**Walking through mutations in a nanobody against a PqqD family protein**

The most distinctive feature of this site is an aspartate on a helix of the target, a PqqD family protein from Altererythrobacter. Its negative charge sits close to greasy leucine and phenylalanine side chains, so a binder must satisfy a charge and cover an oily surface at nearly the same spot. The binder is a nanobody, a single antibody domain. Everything reported here, structures and outcomes alike, was computed by a structural model rather than measured, so the effects are plausible but unverified.

Target sequence: MNAIIKQQADLIETQVDDELVIVSLVNGEFYSLKDTGLAIWQAIDGTRDEASLISTLASKCGAPEVEIAEDVQTFLSDLELNGFIKSR

Starting nanobody sequence: QVQLVESGGGLVQSGDSLRLSCTASGRDVSFKSMGWYRQAPGKRRELVADITSGGITNYADSVKGRFTISRDNTKDTVYLQMNSLKPEDTAVYYCNAVSASGGLSYWGKGTQVTVSS

Predicted structure:
């Protein structure tokens, strides 16, 4: 099972207006998510692999999976690069 | 993890120039854009200037003709040349980078710019 897991013990999340501000407890830097990135982040619940995540997001926005898959995959790579997620 | 480190802030007089720089440290990553925001006490954070990986620039109206943004992609560094500074430019200036996907923004800790009259 390749469920995508947030590394929340390493992060502080604070909603500020329409952005989610993330502070890393590892290095003290801060980041933000909004719009599509925030929607993807919110859909990561610890039970979904990449395919399941894409399916869920496509259903929510009323778009074919093929139209969103690359954007979701690229964003997940950004999150993994920064240590915000991992796959099991 | 990617970190943004700003430098170049300080206290200057009206009419002076400053040059801010911001370098992404960590892995060699591609950013969709890099830029500068500023926030004065009691005000909302506002875009000052940004530049895409392809070199397309965008400026706030309040700084057009006075500020110039440039980018050195070989060093993951963005610069803000600030000429003809005014007291209303006083703020904390934050470096910002947008991930290749466009979904994640990185922020520096900010550098203070103070322009005395």
């Amino acid at each position: 099972m390749n469920a995508i897991i947030k590394q929340q013990a390493d992060l502080i999340e604070t909603q500020v207006d329409d952005e989610l501000v993330i502070v890393s407890l590892v290095n003290g830097e801060f980041y933000s998510l909004k719009d599509t990135g925030l929607a993807i982040w919110q859909a990561i619940d610890g039970t979904r692999d990449e395919a399941s995540l894409i399916s869920t997001l496509a259903s929510k926005c009323g778009a074919p999976e093929v139209e969103i898959a690359e954007d979701v995959q690229t964003f997940l790579s950004d999150l993994e690069l920064n240590g915000f997620i991992k796959s099991r | 993890q990617v970190q943004l480190v700003e430098s170049g802030g300080g206290l200057v007089q009206s009419g002076d120039s400053l040059r801010l720089s911001c370098t992404a440290s960590g892995r060699d990553v591609s950013f969709k854009s890099m830029g500068w925001y500023r926030q004065a006490p009691g005000k909302r954070r506002e875009l000052v200037a940004d530049i895409t990986s392809g070199g397309i620039t965008n400026y706030a109206d309040s700084v057009k003709g006075r500020f110039t943004i440039s980018r050195d992609n070989t060093k993951d560094t963005v610069y803000l040349q600030m000429n003809s500074l005014k007291p209303e430019d006083t703020a904390v200036y934050y470096c910002n980078a947008v991930s290749a996907s466009g979904g994640l923004s990185y922020w520096g800790k900010g550098t203070q710019v103070t322009v005395s009259s």

Residues are numbered sequentially along each chain, not by an antibody scheme. The aspartate is the target's Asp78. In the starting model, Ser99 and Ser101 of the binder's third loop (CDR3) hydrogen-bonded to it. Further along that loop, Leu104 and Tyr106 lay against the target's Tyr31, and Ser105 paired backbone to backbone with Ser32 on a strand. Framework residue Trp107 paired similarly with Phe30, and Lys109 formed a salt bridge with Glu29. Each candidate below was built on the current lead, which at first was this starting design.

It was p.Ser99Tyr/p.Gly103Asp that was evaluated first, and the resulting binder was predicted to be tighter than the current lead, so it became the new lead. Ser99 had only hydrogen-bonded to Asp78; Tyr99 packed on Asp78, Leu81 and Asn82 and hydrogen-bonded to Asn82. Gly103 had made only faint contacts, whereas Asp103 packed on Gly37 and Phe75 and bonded to the backbone of Lys34 and Gly37, despite lying near the like-charged Asp35. The added contact surface may explain the gain, but the pair was tested together, so neither mutation can be credited alone.

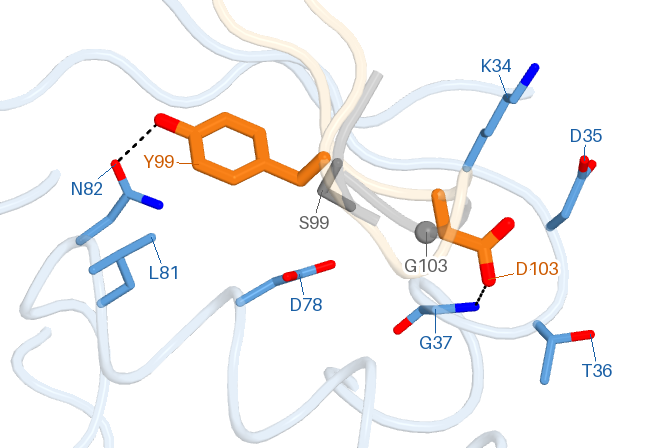
Close-up of p.Ser99Tyr/p.Gly103Asp, with old side chains in gray, new ones in orange, and target residues including Asp78, Leu81, Asn82 and Gly37 in blue. Here and below, any dashes link polar atoms that lie close in one sampled model; the discussion ignores those that don't recur across predictions.

Our model estimated that p.Tyr99Ser diminished binding, and the current lead stayed. This candidate restored the original serine while keeping Asp103. Ser99 regained its hydrogen bond to Asp78 but lost the packing on Leu81 and Asn82. Serine is probably too small to cover that surface. With Asp103 in place, then, tyrosine was the favored residue at 99.

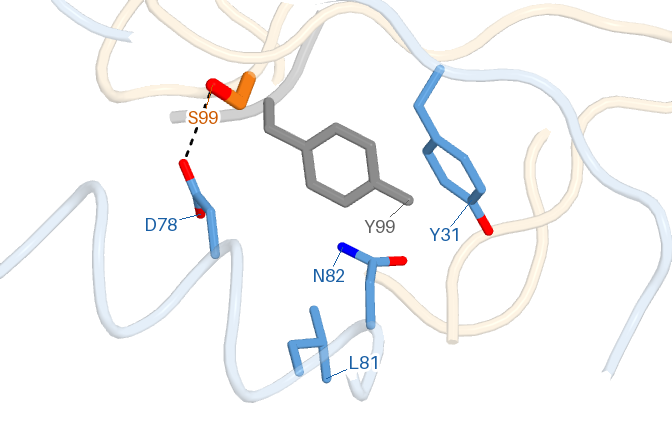
Close-up of p.Tyr99Ser beside the target's Tyr31, Asp78, Leu81 and Asn82.

The affinity of the p.Tyr99Lys/p.Asp103Asn variant, set against the current lead, was predicted to come out behind, so the lead was kept. Lys99 formed a salt bridge with Asp78 but gave up Tyr99's contacts with Leu81 and Asn82. Asn103 packed on Thr36 and Gly37 without the hydrogen bonds Asp103 had made. The new charge pair perhaps did not repay the lost contacts, though the two mutations cannot be separated.

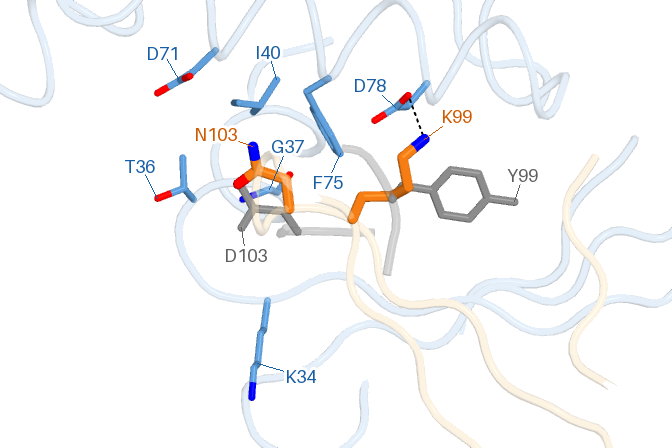
Close-up of p.Tyr99Lys/p.Asp103Asn, with target residues including Asp78, Phe75, Thr36 and Gly37.

Status of p.Tyr99Trp/p.Ser105Lys: predicted affinity was greatly diminished versus the current lead, which was retained. Before the change, Tyr99 covered Asp78, Leu81 and Asn82, while Ser105 paired with Ser32 through its backbone. The model could not place the new variant reliably, so there are no trustworthy contacts to explain the drop, or to show which mutation caused it.

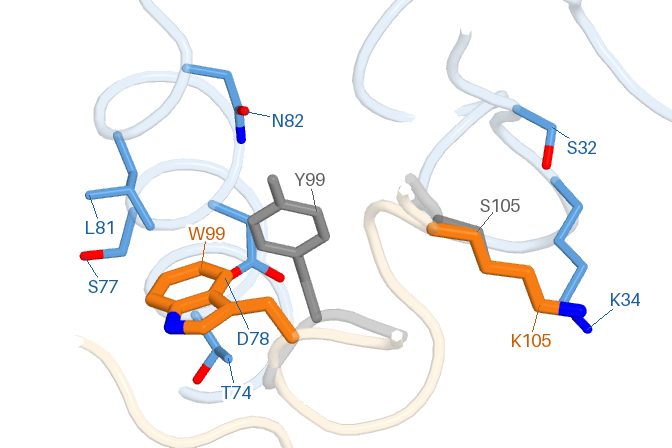
Close-up of p.Tyr99Trp/p.Ser105Lys laid onto the earlier design's pose, near the target's Ser32, Lys34, Asp78, Leu81 and Asn82.

It was p.Ser105Gly/p.Tyr106Phe that was evaluated next, and the resulting binder was predicted to be far looser than the current lead, which stayed in place. Tyr106 had hydrogen-bonded to Glu29 and packed on Glu29 and Tyr31. Phenylalanine keeps the ring but has no polar group to bond with Glu29, which may have contributed. The binding pose was uncertain, however, and the glycine at 105 may share the blame.

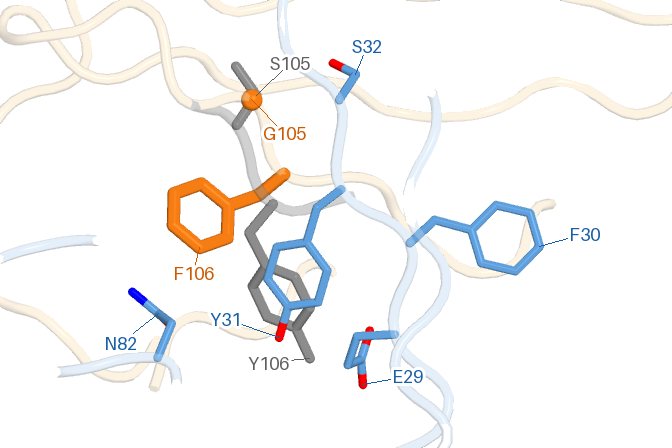
Close-up of p.Ser105Gly/p.Tyr106Phe near the target's Glu29, Phe30, Tyr31 and Ser32.

Our model estimated that p.Ser101Gln strongly diminished binding, and the lead did not change. Ser101 sat in CDR3 against Thr74 and Phe75, with both its side chain and its backbone hydrogen-bonded to Asp78. Glutamine is also polar but considerably longer, so it may not have fitted this close contact. No reliable pose was found to confirm that.

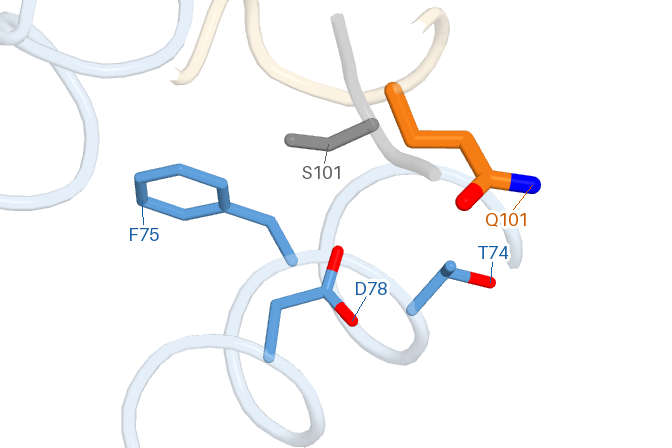
Close-up of p.Ser101Gln beside the target's Thr74, Phe75 and Asp78.

The affinity of the p.Gly102Phe variant, set against the current lead, was predicted to come out far behind, so the mutation was dropped. Gly102, in the middle of CDR3, had only a marginal contact with Lys34. Replacing a residue with no side chain by a large aromatic one may have disturbed the loop, but the model gave no dependable pose from which to judge.

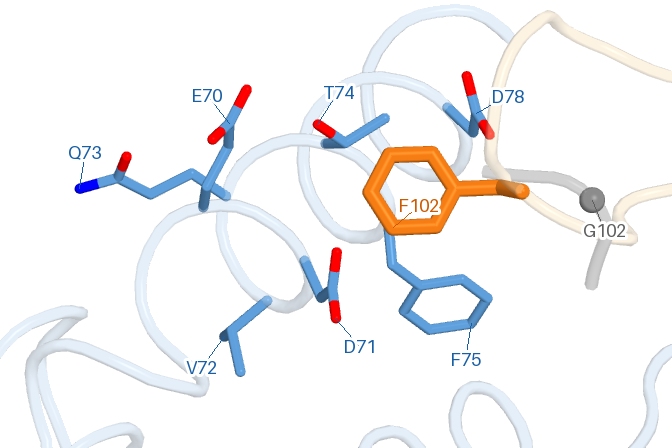
Close-up of p.Gly102Phe laid onto the earlier design's pose, with target residues including Thr74, Phe75 and Asp78.

Status of p.Ser105Tyr: predicted affinity improved over the current lead, and this candidate became the new lead. Tyr105 kept the backbone pairing with Ser32 and added packing on Ser32 and Lys34. The larger aromatic side chain probably helped by covering more of the strand's surface. The gain came even though Asp103 lost its hydrogen bonds to the backbone of Lys34 and Gly37.

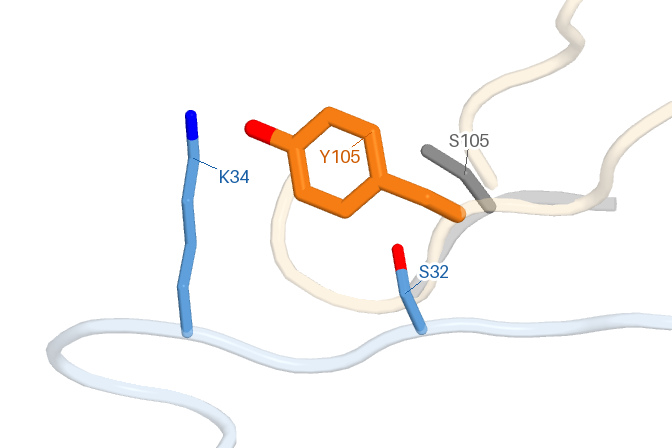
Close-up of p.Ser105Tyr against the target's Ser32 and Lys34.

It was p.Ser101Val that was evaluated next, and the resulting binder was predicted to be far looser than the current lead, which was kept. Val101 held no lasting contact with the target, so the packing on Thr74 and Phe75 and both bonds to Asp78 were gone. Valine is only modestly larger than serine, but its side chain cannot hydrogen-bond, which suggests that polarity matters here. Arg27 and Tyr106 formed new bonds to Asp78, yet these did not rescue the prediction.

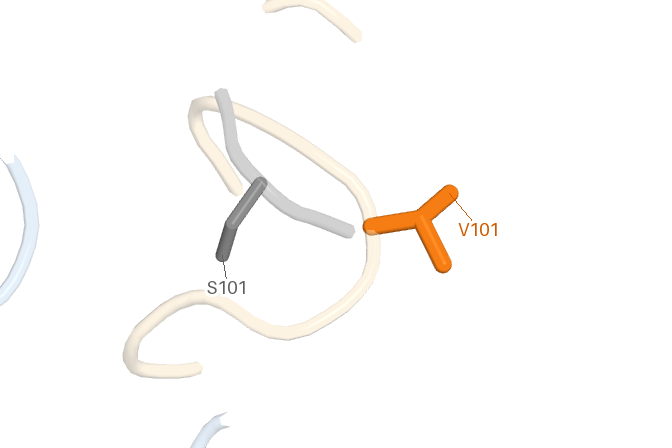
Close-up of p.Ser101Val with the old binder laid onto the new pose, where no target residue lies close enough to be drawn.

Our model estimated that p.Tyr106Thr diminished binding, so the lead stayed as it was. Thr106 still packed on Tyr31 and its side chain hydrogen-bonded to the backbone of Phe30, but it lost Tyr106's packing on Glu29 and hydrogen bond to it. Threonine is smaller and lacks a ring, so it probably covers less of this strand.

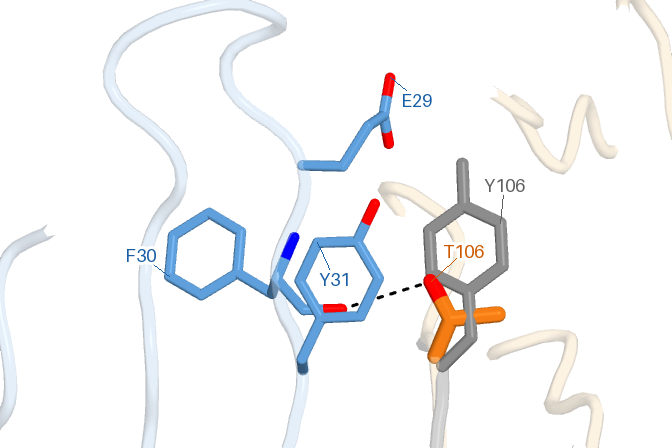
Close-up of p.Tyr106Thr beside the target's Glu29, Phe30 and Tyr31.

The affinity of the p.Ser101Trp variant, set against the current lead, was predicted to come out far behind, and the lead was unchanged. The serine's bonds to Asp78 and packing on Thr74 and Phe75 were again at stake. Tryptophan is much bulkier and probably does not fit in serine's place, though the pose was too uncertain to show how.

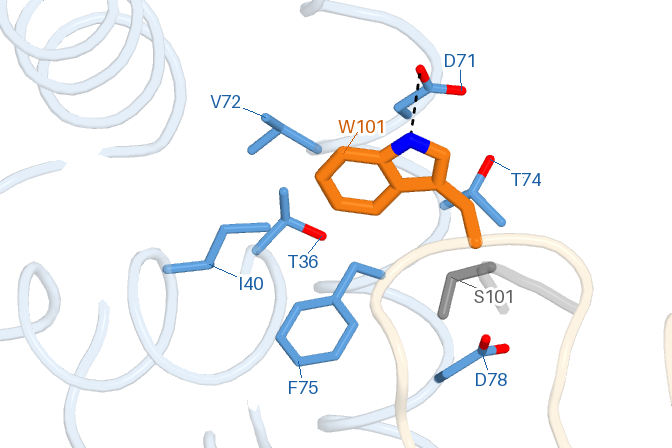
Close-up of p.Ser101Trp near the target's Thr74, Phe75 and Asp78.

Status of p.Ala100Phe: predicted affinity was greatly diminished versus the current lead, which was retained. Ala100 sits between the two CDR3 residues that contact Asp78, and itself only grazed Thr74 and Asp78. A large ring may crowd this spot, but no reliable pose was available to test the idea.

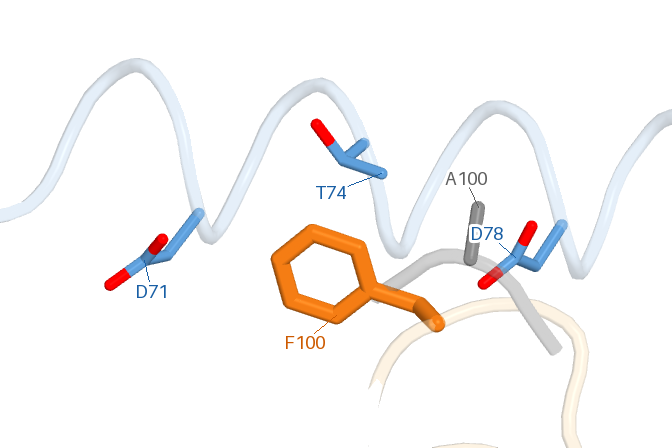
Close-up of p.Ala100Phe laid onto the earlier design's pose, near the target's Asp71, Thr74 and Asp78.

It was p.Arg27Gln that was evaluated next, and the resulting binder was predicted to be about as tight as the current lead, so the lead was not replaced. Arg27, in the first loop (CDR1), had packed on Leu81 and its side chain had hydrogen-bonded to that residue's backbone. Gln27 made only slight contact there. The arginine's contacts therefore seem to add little to the prediction.

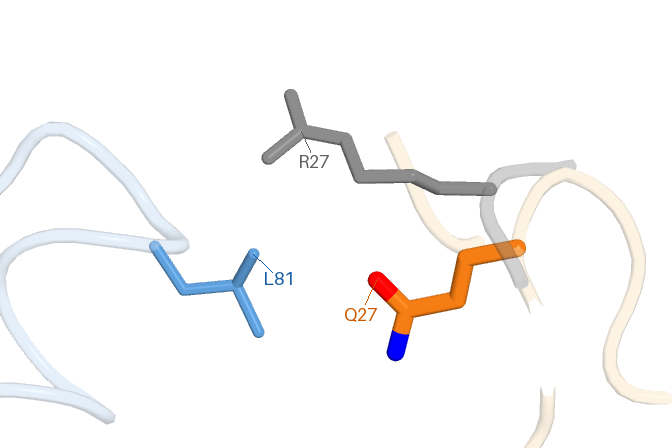
Close-up of p.Arg27Gln beside the target's Leu81.

Our model estimated that p.Tyr99Phe left binding about the same, and the lead was kept. Phe99 held the packing on Asp78, Leu81 and Asn82 and added Tyr31, while losing the hydrogen bond to Asn82. This suggests that the aromatic ring matters more at 99 than the hydroxyl group.

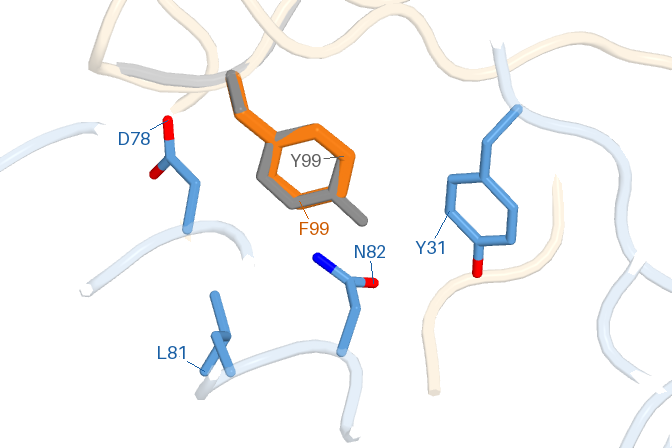
Close-up of p.Tyr99Phe against the target's Tyr31, Asp78, Leu81 and Asn82.

The affinity of the p.Tyr99Arg variant, set against the current lead, was predicted to come out far behind, so it was not carried forward. Arg99 formed a salt bridge with Asp78 and packed on it, but lost contact with Leu81 and Asn82. Matching the aspartate's charge apparently could not replace the aromatic cover.

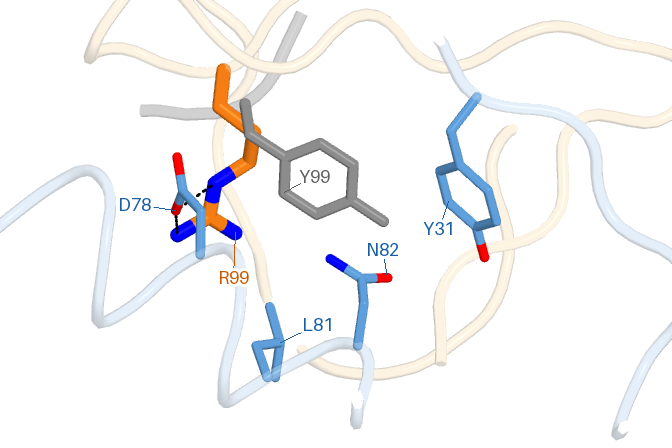
Close-up of p.Tyr99Arg near the target's Asp78, Leu81 and Asn82.

Status of p.Ala100Tyr: predicted affinity was greatly diminished versus the current lead, which stayed. Tyr100 only skimmed Thr74, and Arg27 and Val29 of CDR1 lost their contacts with Leu81. As with phenylalanine, the added bulk was probably poorly accommodated.

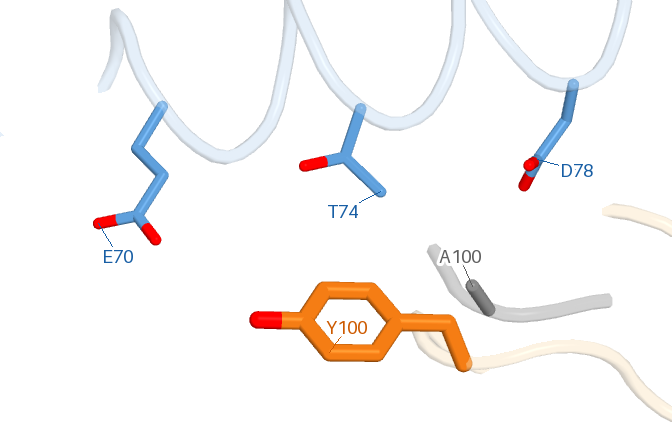
Close-up of p.Ala100Tyr beside the target's Glu70, Thr74 and Asp78.

It was p.Tyr99Gln/p.Ala100Lys that was evaluated next, and the resulting binder was predicted to be far looser than the current lead, which was retained. Gln99 bonded to and packed on Asp78 but no longer covered Leu81 or Asn82, and Lys100 found no stable partner. Losing the ring at 99 may have contributed, but the two mutations' shares are unknown.

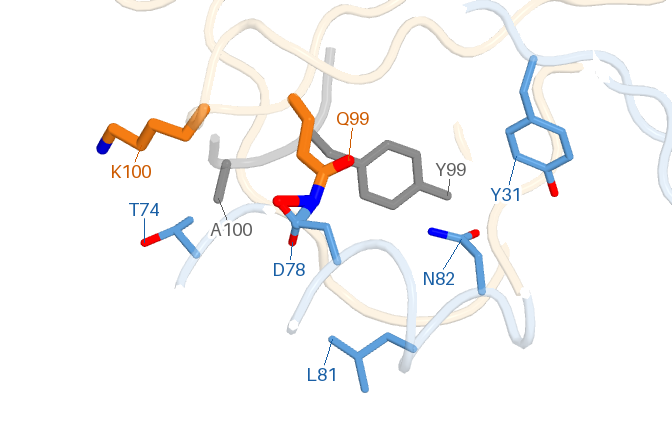
Close-up of p.Tyr99Gln/p.Ala100Lys near the target's Thr74, Asp78, Leu81 and Asn82.

Our model estimated that p.Tyr106His boosted binding, and this candidate became the new lead. His106 kept the hydrogen bond to Glu29 and the packing on Glu29 and Tyr31. Nearby, Gln3 and the backbone of Leu4 gained contacts with Glu29, while Gln1 lost its contacts with Asn27. Histidine can carry a positive charge, which might suit Glu29, but the contacts alone do not settle the reason.

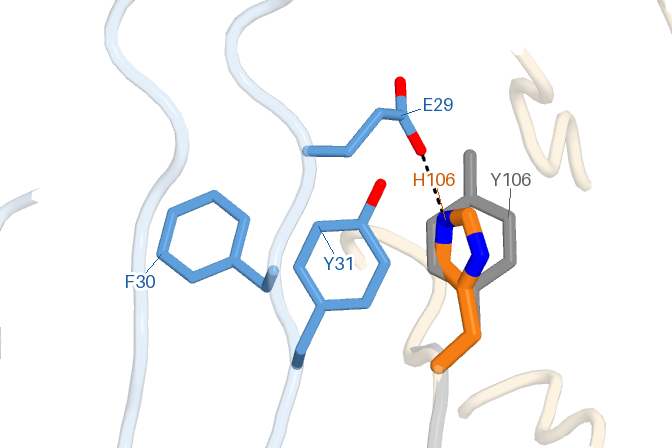
Close-up of p.Tyr106His beside the target's Glu29, Phe30 and Tyr31.

That candidate was the best design overall, and was predicted to bind far better than the starting nanobody. It carries p.Ser99Tyr/p.Gly103Asp/p.Ser105Tyr/p.Tyr106His.

Final nanobody sequence: QVQLVESGGGLVQSGDSLRLSCTASGRDVSFKSMGWYRQAPGKRRELVADITSGGITNYADSVKGRFTISRDNTKDTVYLQMNSLKPEDTAVYYCNAVYASGDLYHWGKGTQVTVSS

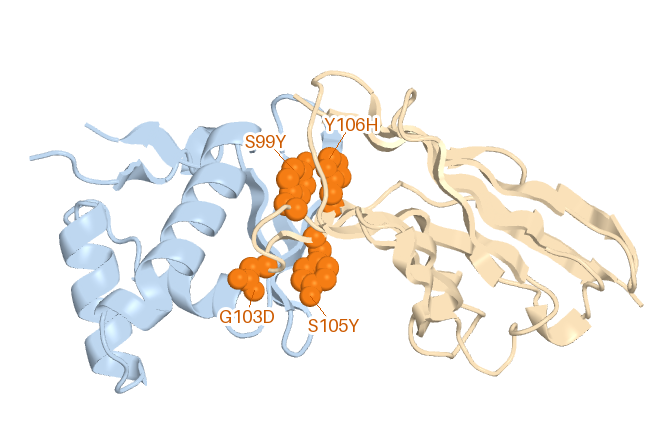
The whole final complex, with the target in pale blue, the binder in pale orange, and the side chains that differ from the start shown as orange spheres.

Taken together, the predictions favor a binder that covers the helix around Asp78 and also lines the neighboring strand. At position 99 they favor an aromatic ring, tyrosine or phenylalanine, over Leu81 and Asn82; serine and arginine fared worse there, even though both contacted Asp78. At 101 they favor a small, polar serine against Asp78, Thr74 and Phe75, and disfavor valine, glutamine and tryptophan. Positions 100 and 102 appear best left as alanine and glycine, since large aromatic side chains were costly at both.

On the strand side, tyrosine at 105 is favored for its packing on Ser32 and Lys34. At 106, a ring that can also hydrogen-bond to Glu29 looks best, with histidine ahead of tyrosine and tyrosine ahead of threonine. Aspartate at 103 is part of the best design, but its own contribution was never isolated. Position 27 seems tolerant, as glutamine did about as well as arginine. The broader lesson is that a charge partner for Asp78 did not, in these predictions, make up for losing a well-fitted surface around it.